User: A phenylalanine stands out in a short helix near the C-terminus of my target, serine O-acetyltransferase from Ruegeria arenilitoris. How does my nanobody meet it?

Target: MTDAIENKSQQRPETAFRVFLDDWRRHRPSGIRVMWALSVYRFGRFAAKRQVWLFRKVLGFIYTTIQPTSALLGGLYLERSTKVGEEPHFMHGGNIQINPGSVIGNRVGIMHGVTLGTGPHRENQQRITPVIGDDCFLGCNCSILGGVTIGDRSVVSANSLVISDVPPDSVAIGVPAKVVPKTLFGATK

Starting nanobody: QVQLVESGGGSVQAGGSLRLSCAASGKTSSIYNMGWFRQAPGKEREGVAALRWSDGKTYYADSVKGRFTVSLDNAKNTVYLQMNSLKPEDTALYYCAAFVKLGDRDDYRNLAIYWGQGTQVTVSA

Here is the predicted structure of the unmutated complex.
Amino acid sequence: MTDAIENKSQQRPETAFRVFLDDWRRHRPSGIRVMWALSVYRFGRFAAKRQVWLFRKVLGFIYTTIQPTSALLGGLYLERSTKVGEEPHFMHGGNIQINPGSVIGNRVGIMHGVTLGTGPHRENQQRITPVIGDDCFLGCNCSILGGVTIGDRSVVSANSLVISDVPPDSVAIGVPAKVVPKTLFGATK
Amino acid sequence: QVQLVESGGGSVQAGGSLRLSCAASGKTSSIYNMGWFRQAPGKEREGVAALRWSDGKTYYADSVKGRFTVSLDNAKNTVYLQMNSLKPEDTALYYCAAFVKLGDRDDYRNLAIYWGQGTQVTVSA
């Protein structure tokens, strides 16, 4: 669990600038607000990884000072401690709420109004926030709550409430969401 | 925007057949798929079969392949589920569902779901 979570969020240090540029390229038509919020997130992670403690503290202070502008102006709540993989795509921006305990894999598309949050604590379950697999798509205004896992290549459709695990290659639809294989929609695995 | 009316449920002996109907009305041009789900007492609702609206292509759960057939009457916007060789394990409340596009594209990533009221199917041993 812990190793998989950390692996999904790892980024190579020498590509930090490339990740920043890639984020800008992917979001260029989406508007400056989302780009600002994502840039602040990336800066915050860069600042946290500095080896020289004074450098780390100064950059961290700068991050803390500018971070509120991300939430207020960018419409994206994404704290620097949140583990997000490579090539996220925040579509349309606005009212995207991501609990810092969440883990988001690589190449995940996230529409506006998405909430990743805590949910009811299940017996014998230590994790209370979602883990989103690689190549997933989170439809607008969906809510994914609790220590659930969204398997790789799965889709959460718009306006859905997910409170149970979603296997890979699946579509979750409804309130509460029901899971169907992608094959019932004619999609390949 | 889409209303679904189910009919055709009932009781039958094992090995028998039933045909369920689901008539769709309203903004049916926005439908991506229609399908059938079932829920037995104490179990989760599960997908049974689906039909893609644009080309009529059908998809089935492994548990019903070869026994159930889904079809579409375009003129009536009605989807049928022909259930043959019924087993007591098929006893459930059967729901029709419409998966409706939220945009102009044929994209299953942005669908809403509309449910019918459910129709009971009971298969006696």

Model: That is target F185, and binder N33, Y59, F99, Y108 and L111 surround it. The binder's CDR3 also reaches target F137, V155, A158, V171 and I173. Numbering is sequential along each chain, with no antibody scheme. All structures and binding outcomes here are computed predictions, and none has been measured.

User: What does Y59I/L111Y do to the binder?

Model: Predicted affinity falls sharply. In the parent sequence, Y59 in CDR2 lies against target L184, F185 and G186, while L111 in CDR3 touches F185. The mutant has no reliable pose, and either the lost ring at 59 or the added bulk at 111 could be responsible.

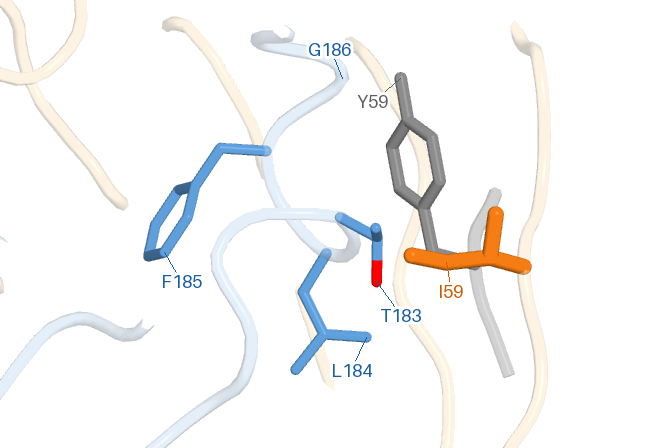
Y59I beside target T183, L184, F185 and G186, with the old side chain gray, the new one orange and target residues blue. Here and below, any dashes link polar atoms that lie close in one sampled model; the text follows the consensus of the predictions, so the two can differ.

User: And R109Y/I113P?

Model: The modelled interface is about as good as before. Binder Y109 rests on target F137 and V155 as the arginine does, and P113 takes over the contact with target I173. Both CDR3 positions seem to offer nonpolar surface that other side chains can supply. The parent sequence stays.

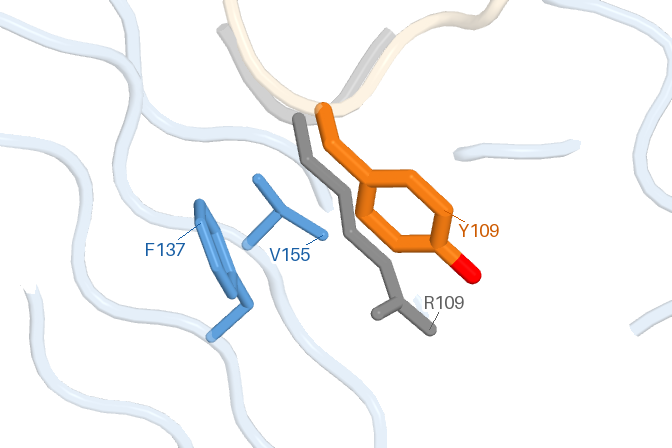
R109Y with target F137 and V155.

User: What about L111H alone?

Model: It is expected to hurt badly. Leucine gives target F185 a flexible, hydrophobic neighbor, whereas histidine is flat and polar, and the mutant finds no dependable pose. This suggests that position 111 could also account for the Y59I/L111Y result.

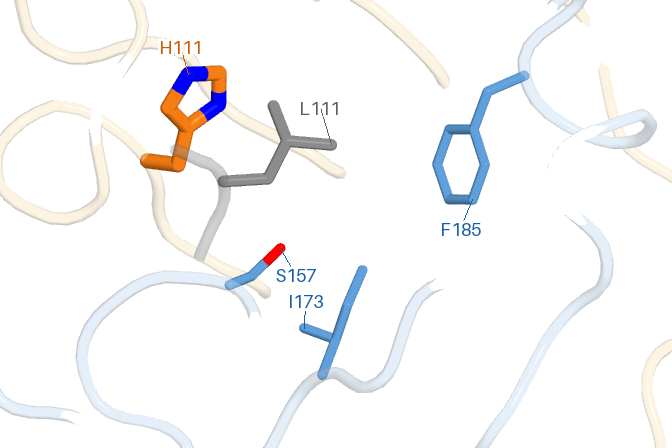
L111H laid onto the parent's pose, near target S157, I173 and F185.

User: How does V100K/R109Y fare?

Model: Predicted affinity is essentially unchanged. Binder position 100 in CDR3 makes no lasting target contact as valine or lysine, and Y109 again covers target F137 and V155. Neither replacement is kept.

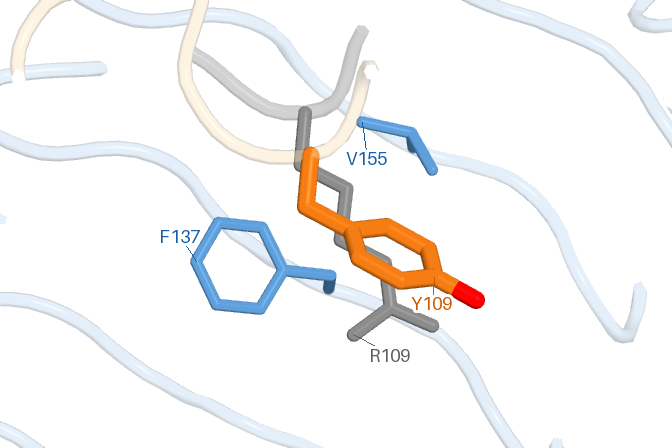
R109Y against target F137 and V155.

User: What happens with L102I/Y108S?

Model: The modelled interface deteriorates. In the parent's CDR3, L102 touches target A158, and Y108 spreads across target V155, V171, K182, F185 and A187. Serine may be too small and polar for that mostly hydrophobic patch, but with an uncertain pose and paired replacements, the cause stays open.

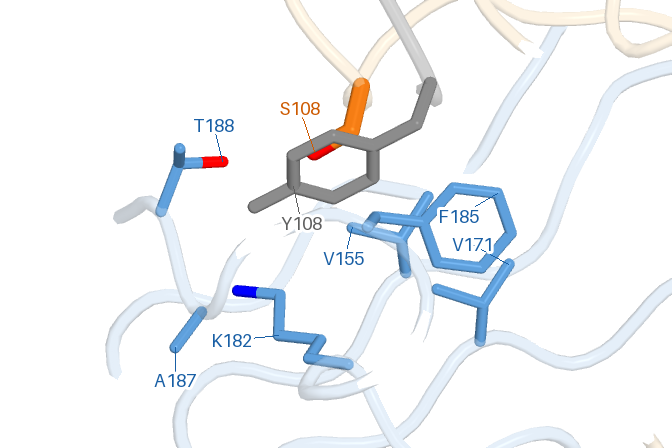
Y108S with target V155, V171, K182, F185, A187 and T188.

User: And Y59W/L102F?

Model: Predicted affinity holds level. Binder W59 keeps target L184 and trades F185 and G186 for P181 and T183, hydrogen bonding to the threonine. F102 sits on target A158 as leucine does. Larger rings appear to fit without a net gain, so the parent sequence stands.

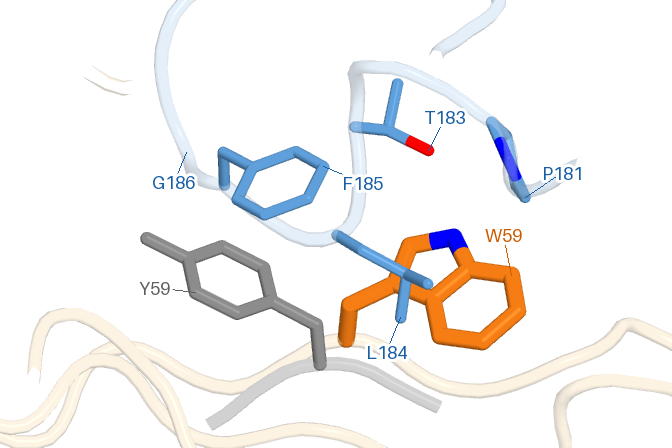
Y59W with target P181, T183, L184, F185 and G186.

User: What does N33D do?

Model: This replacement is expected to hurt. Binder N33 in CDR1 hydrogen bonds to the backbone of target L184 and leans on F185, while the mutant has no trustworthy pose. Aspartate is similar in size but cannot donate a side-chain hydrogen bond, and its charge is probably costly beside these hydrophobic residues.

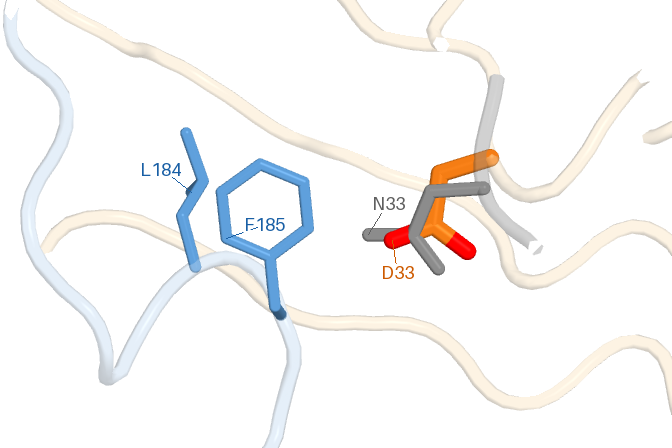
N33D near target L184 and F185.

User: How about N33R/Y108W?

Model: Predicted affinity falls. Arginine puts a long, charged side chain where the binder meets the backbone of target L184, and tryptophan enlarges the ring over target V155 and V171. Crowding at either place is plausible, but no reliable pose emerges to tell them apart.

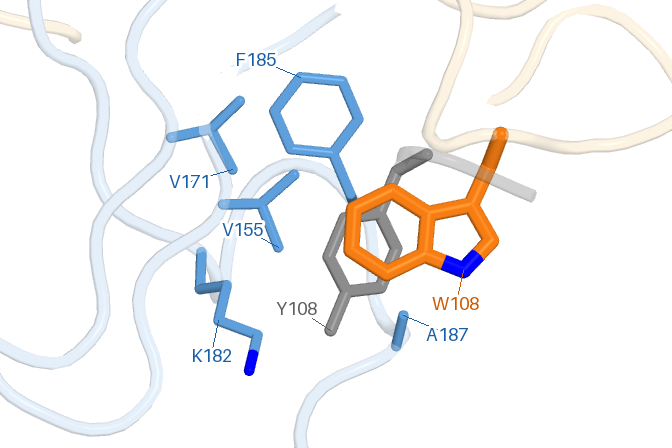
Y108W with target V155, V171, K182, F185 and A187.

User: And N33Q?

Model: The modelled interface improves. Binder Q33 preserves both the hydrogen bond to the target L184 backbone and the contact with F185, and R52 in CDR2 gains a bond to the F185 backbone. Glutamine keeps the neutral amide, and its extra carbon may let neighboring residues settle better. This mutant becomes the parent sequence.

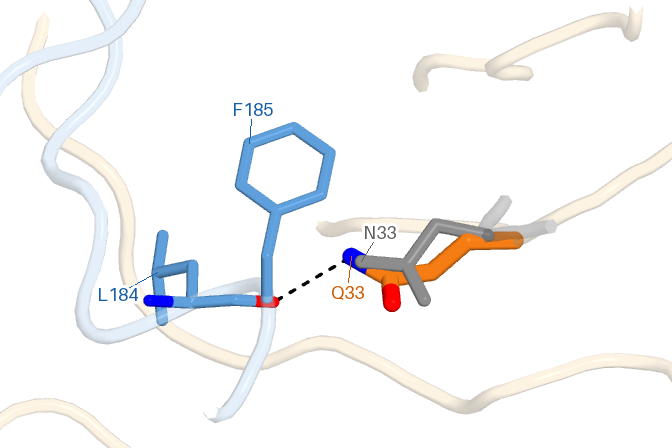
N33Q beside target L184 and F185.

User: What comes of F99Y/N110Y?

Model: Predicted affinity drops steeply. In the parent's CDR3, F99 nestles against target I173 and F185, while N110 only grazes target S157 and A158. A hydroxyl at 99 may be unwelcome in hydrophobic surroundings, or a ring at 110 may lack room. The pose is too uncertain to say which.

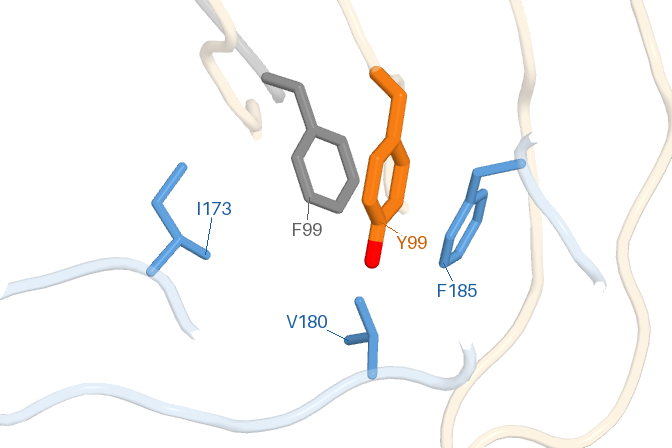
F99Y with target I173, V180 and F185.

User: And L102Y/R105E?

Model: The pair is expected to help. Binder L102 touches target A158, whereas Y102 lies against N159, a polar neighbor that could suit a ring bearing a hydroxyl. Position 105 in CDR3 has no stable target contact with either charge, though an indirect effect is possible. Both replacements join N33Q in the parent sequence.

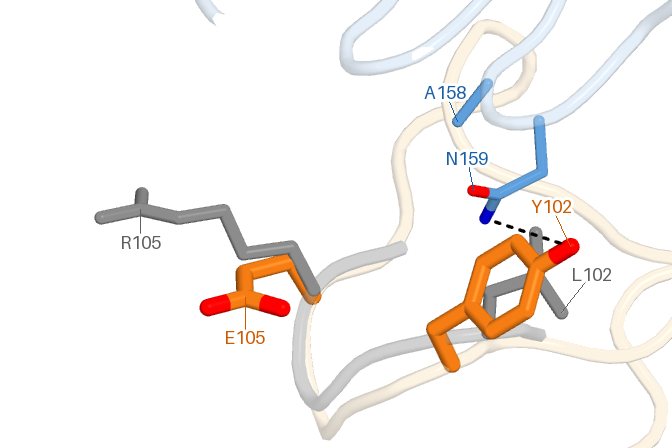
L102Y/R105E with target A158 and N159.

User: What does F99Y/R109Y do?

Model: The modelled interface deteriorates severely, leaving no credible pose. Binder F99 contacts target I173, V180 and F185, and both mutants with tyrosine there fare badly, which casts suspicion on the hydroxyl. R109Y looks neutral in earlier pairings, but the R109 backbone now hydrogen bonds to target S157 and A158, so that tolerance may not carry over.

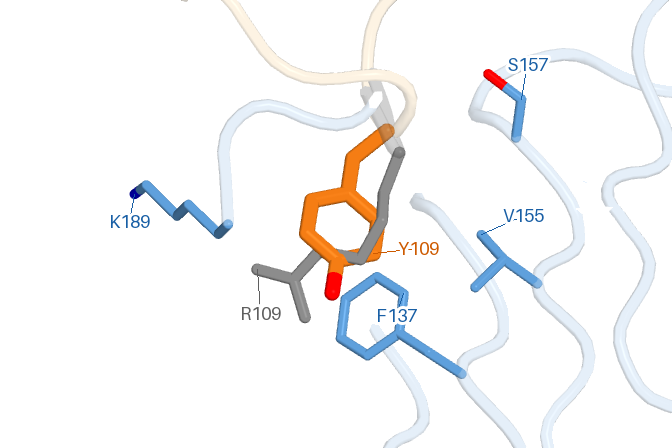
R109Y with target F137, V155, S157 and K189.

User: How does Y108W/N110R turn out?

Model: A large fall in affinity is predicted. Binder W108 keeps the tyrosine's partners and adds target K182, while R110, like asparagine, only brushes S157 and A158. The losses lie elsewhere: binder A50 leaves target L184, R52 loses its bond to F185, and R109 loses its backbone pairing with A158. The added bulk may displace the binder slightly.

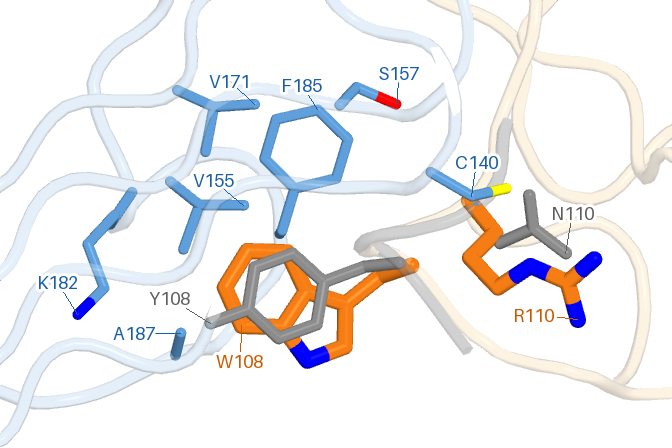
Y108W/N110R with target C140, V155, S157, V171, K182, F185 and A187.

User: What about Y102N?

Model: It is expected to hurt greatly. Binder Y102 rests on target N159, but the shorter asparagine hardly reaches A158 or N159. The backbone hydrogen bonds from binder R109 to target S157 and A158 also disappear, suggesting that a large side chain at 102 helps hold CDR3 in place.

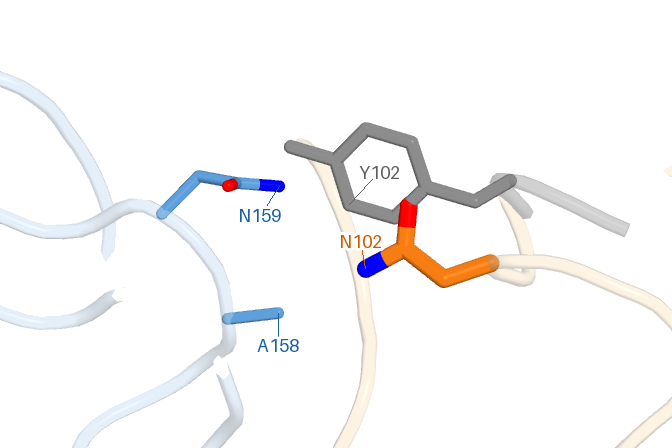
Y102N near target A158 and N159.

User: And D55S/Y108I?

Model: Predicted affinity rises. Binder I108 gives up the tyrosine's contacts with target V155, V171 and A187, but keeps F185 and bonds to S157 through its backbone. Binder Y32 gains F185 and Y102 gains A158, although A50 loses L184. A compact hydrophobic residue may seat the loop better. Position 55 in CDR2 makes no persistent target contact either way, yet removing its charge could contribute. The parent sequence takes both replacements.

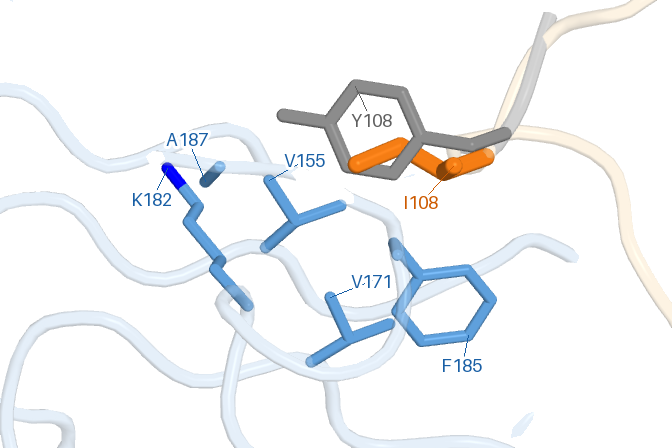
Y108I with target V155, V171, K182, F185 and A187.

User: What does L111R do?

Model: Predicted affinity plunges, and no convincing pose remains. Binder L111 sits between target I173 and F185, with its backbone bonded to S157. Arginine would bring a charge into that hydrophobic space. Together with the histidine and tyrosine mutants, this points to a need for a nonpolar, aliphatic side chain.

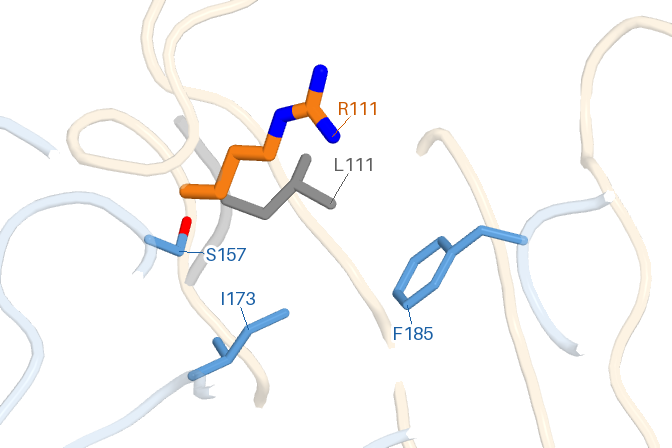
L111R laid onto the parent's pose, near target S157, I173 and F185.

User: And R52Q/Y102N?

Model: The modelled interface deteriorates markedly. Binder Q52 loses the arginine's bond to the target F185 backbone. Y102 lies on target A158 and N159 and hydrogen bonds to the latter, whereas N102 scarcely meets either. Binder N110 gains a backbone bond to S157 and contact with A158, without making up the loss. Since Y102N is damaging alone, the share due to R52Q is unclear.

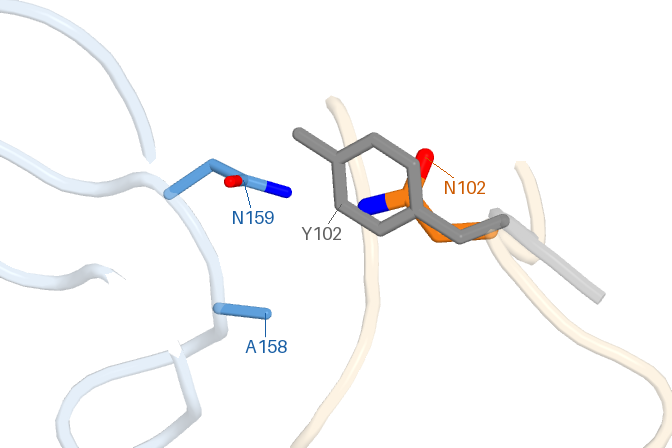
Y102N beside target A158 and N159.

User: Which design is best overall?

Model: The one carrying N33Q/D55S/L102Y/R105E/Y108I. Its predicted affinity is far above that of the start, though confidence in the modelled interface is only moderate.

Final nanobody: QVQLVESGGGSVQAGGSLRLSCAASGKTSSIYQMGWFRQAPGKEREGVAALRWSSGKTYYADSVKGRFTVSLDNAKNTVYLQMNSLKPEDTALYYCAAFVKYGDEDDIRNLAIYWGQGTQVTVSA

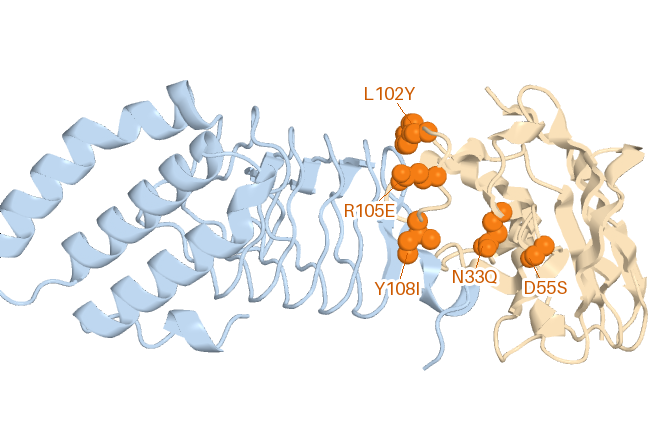
The whole final complex, with the target pale blue, the binder pale orange and side chains that differ from the start as orange spheres.

User: So what does this target want from a binder?

Model: The predictions favor enclosing target F185 and neighboring I173 in hydrophobic side chains: phenylalanine at binder 99, leucine at 111 and, less certainly, isoleucine at 108. Binder Y32 and Y59 add rings around F185, while I113 touches target I173 and framework F37 and W115 cover target V180 and K178.

They also favor hydrogen bonds to the backbone of target L184 and F185, supplied by a neutral amide at binder 33, preferably glutamine, and by R52. A large residue such as tyrosine at 102 suits target A158 and N159, and appears to support the CDR3 backbone bonds to S157 and A158. Binder 109 needs enough nonpolar surface to cover target F137 and V155.

The predictions argue against polar or charged side chains at 111, aspartate at 33 and asparagine at 102. Tyrosine at 99, arginine at 33, serine or tryptophan at 108 and bulky residues at 110 also look unfavorable, though each appears only alongside another replacement.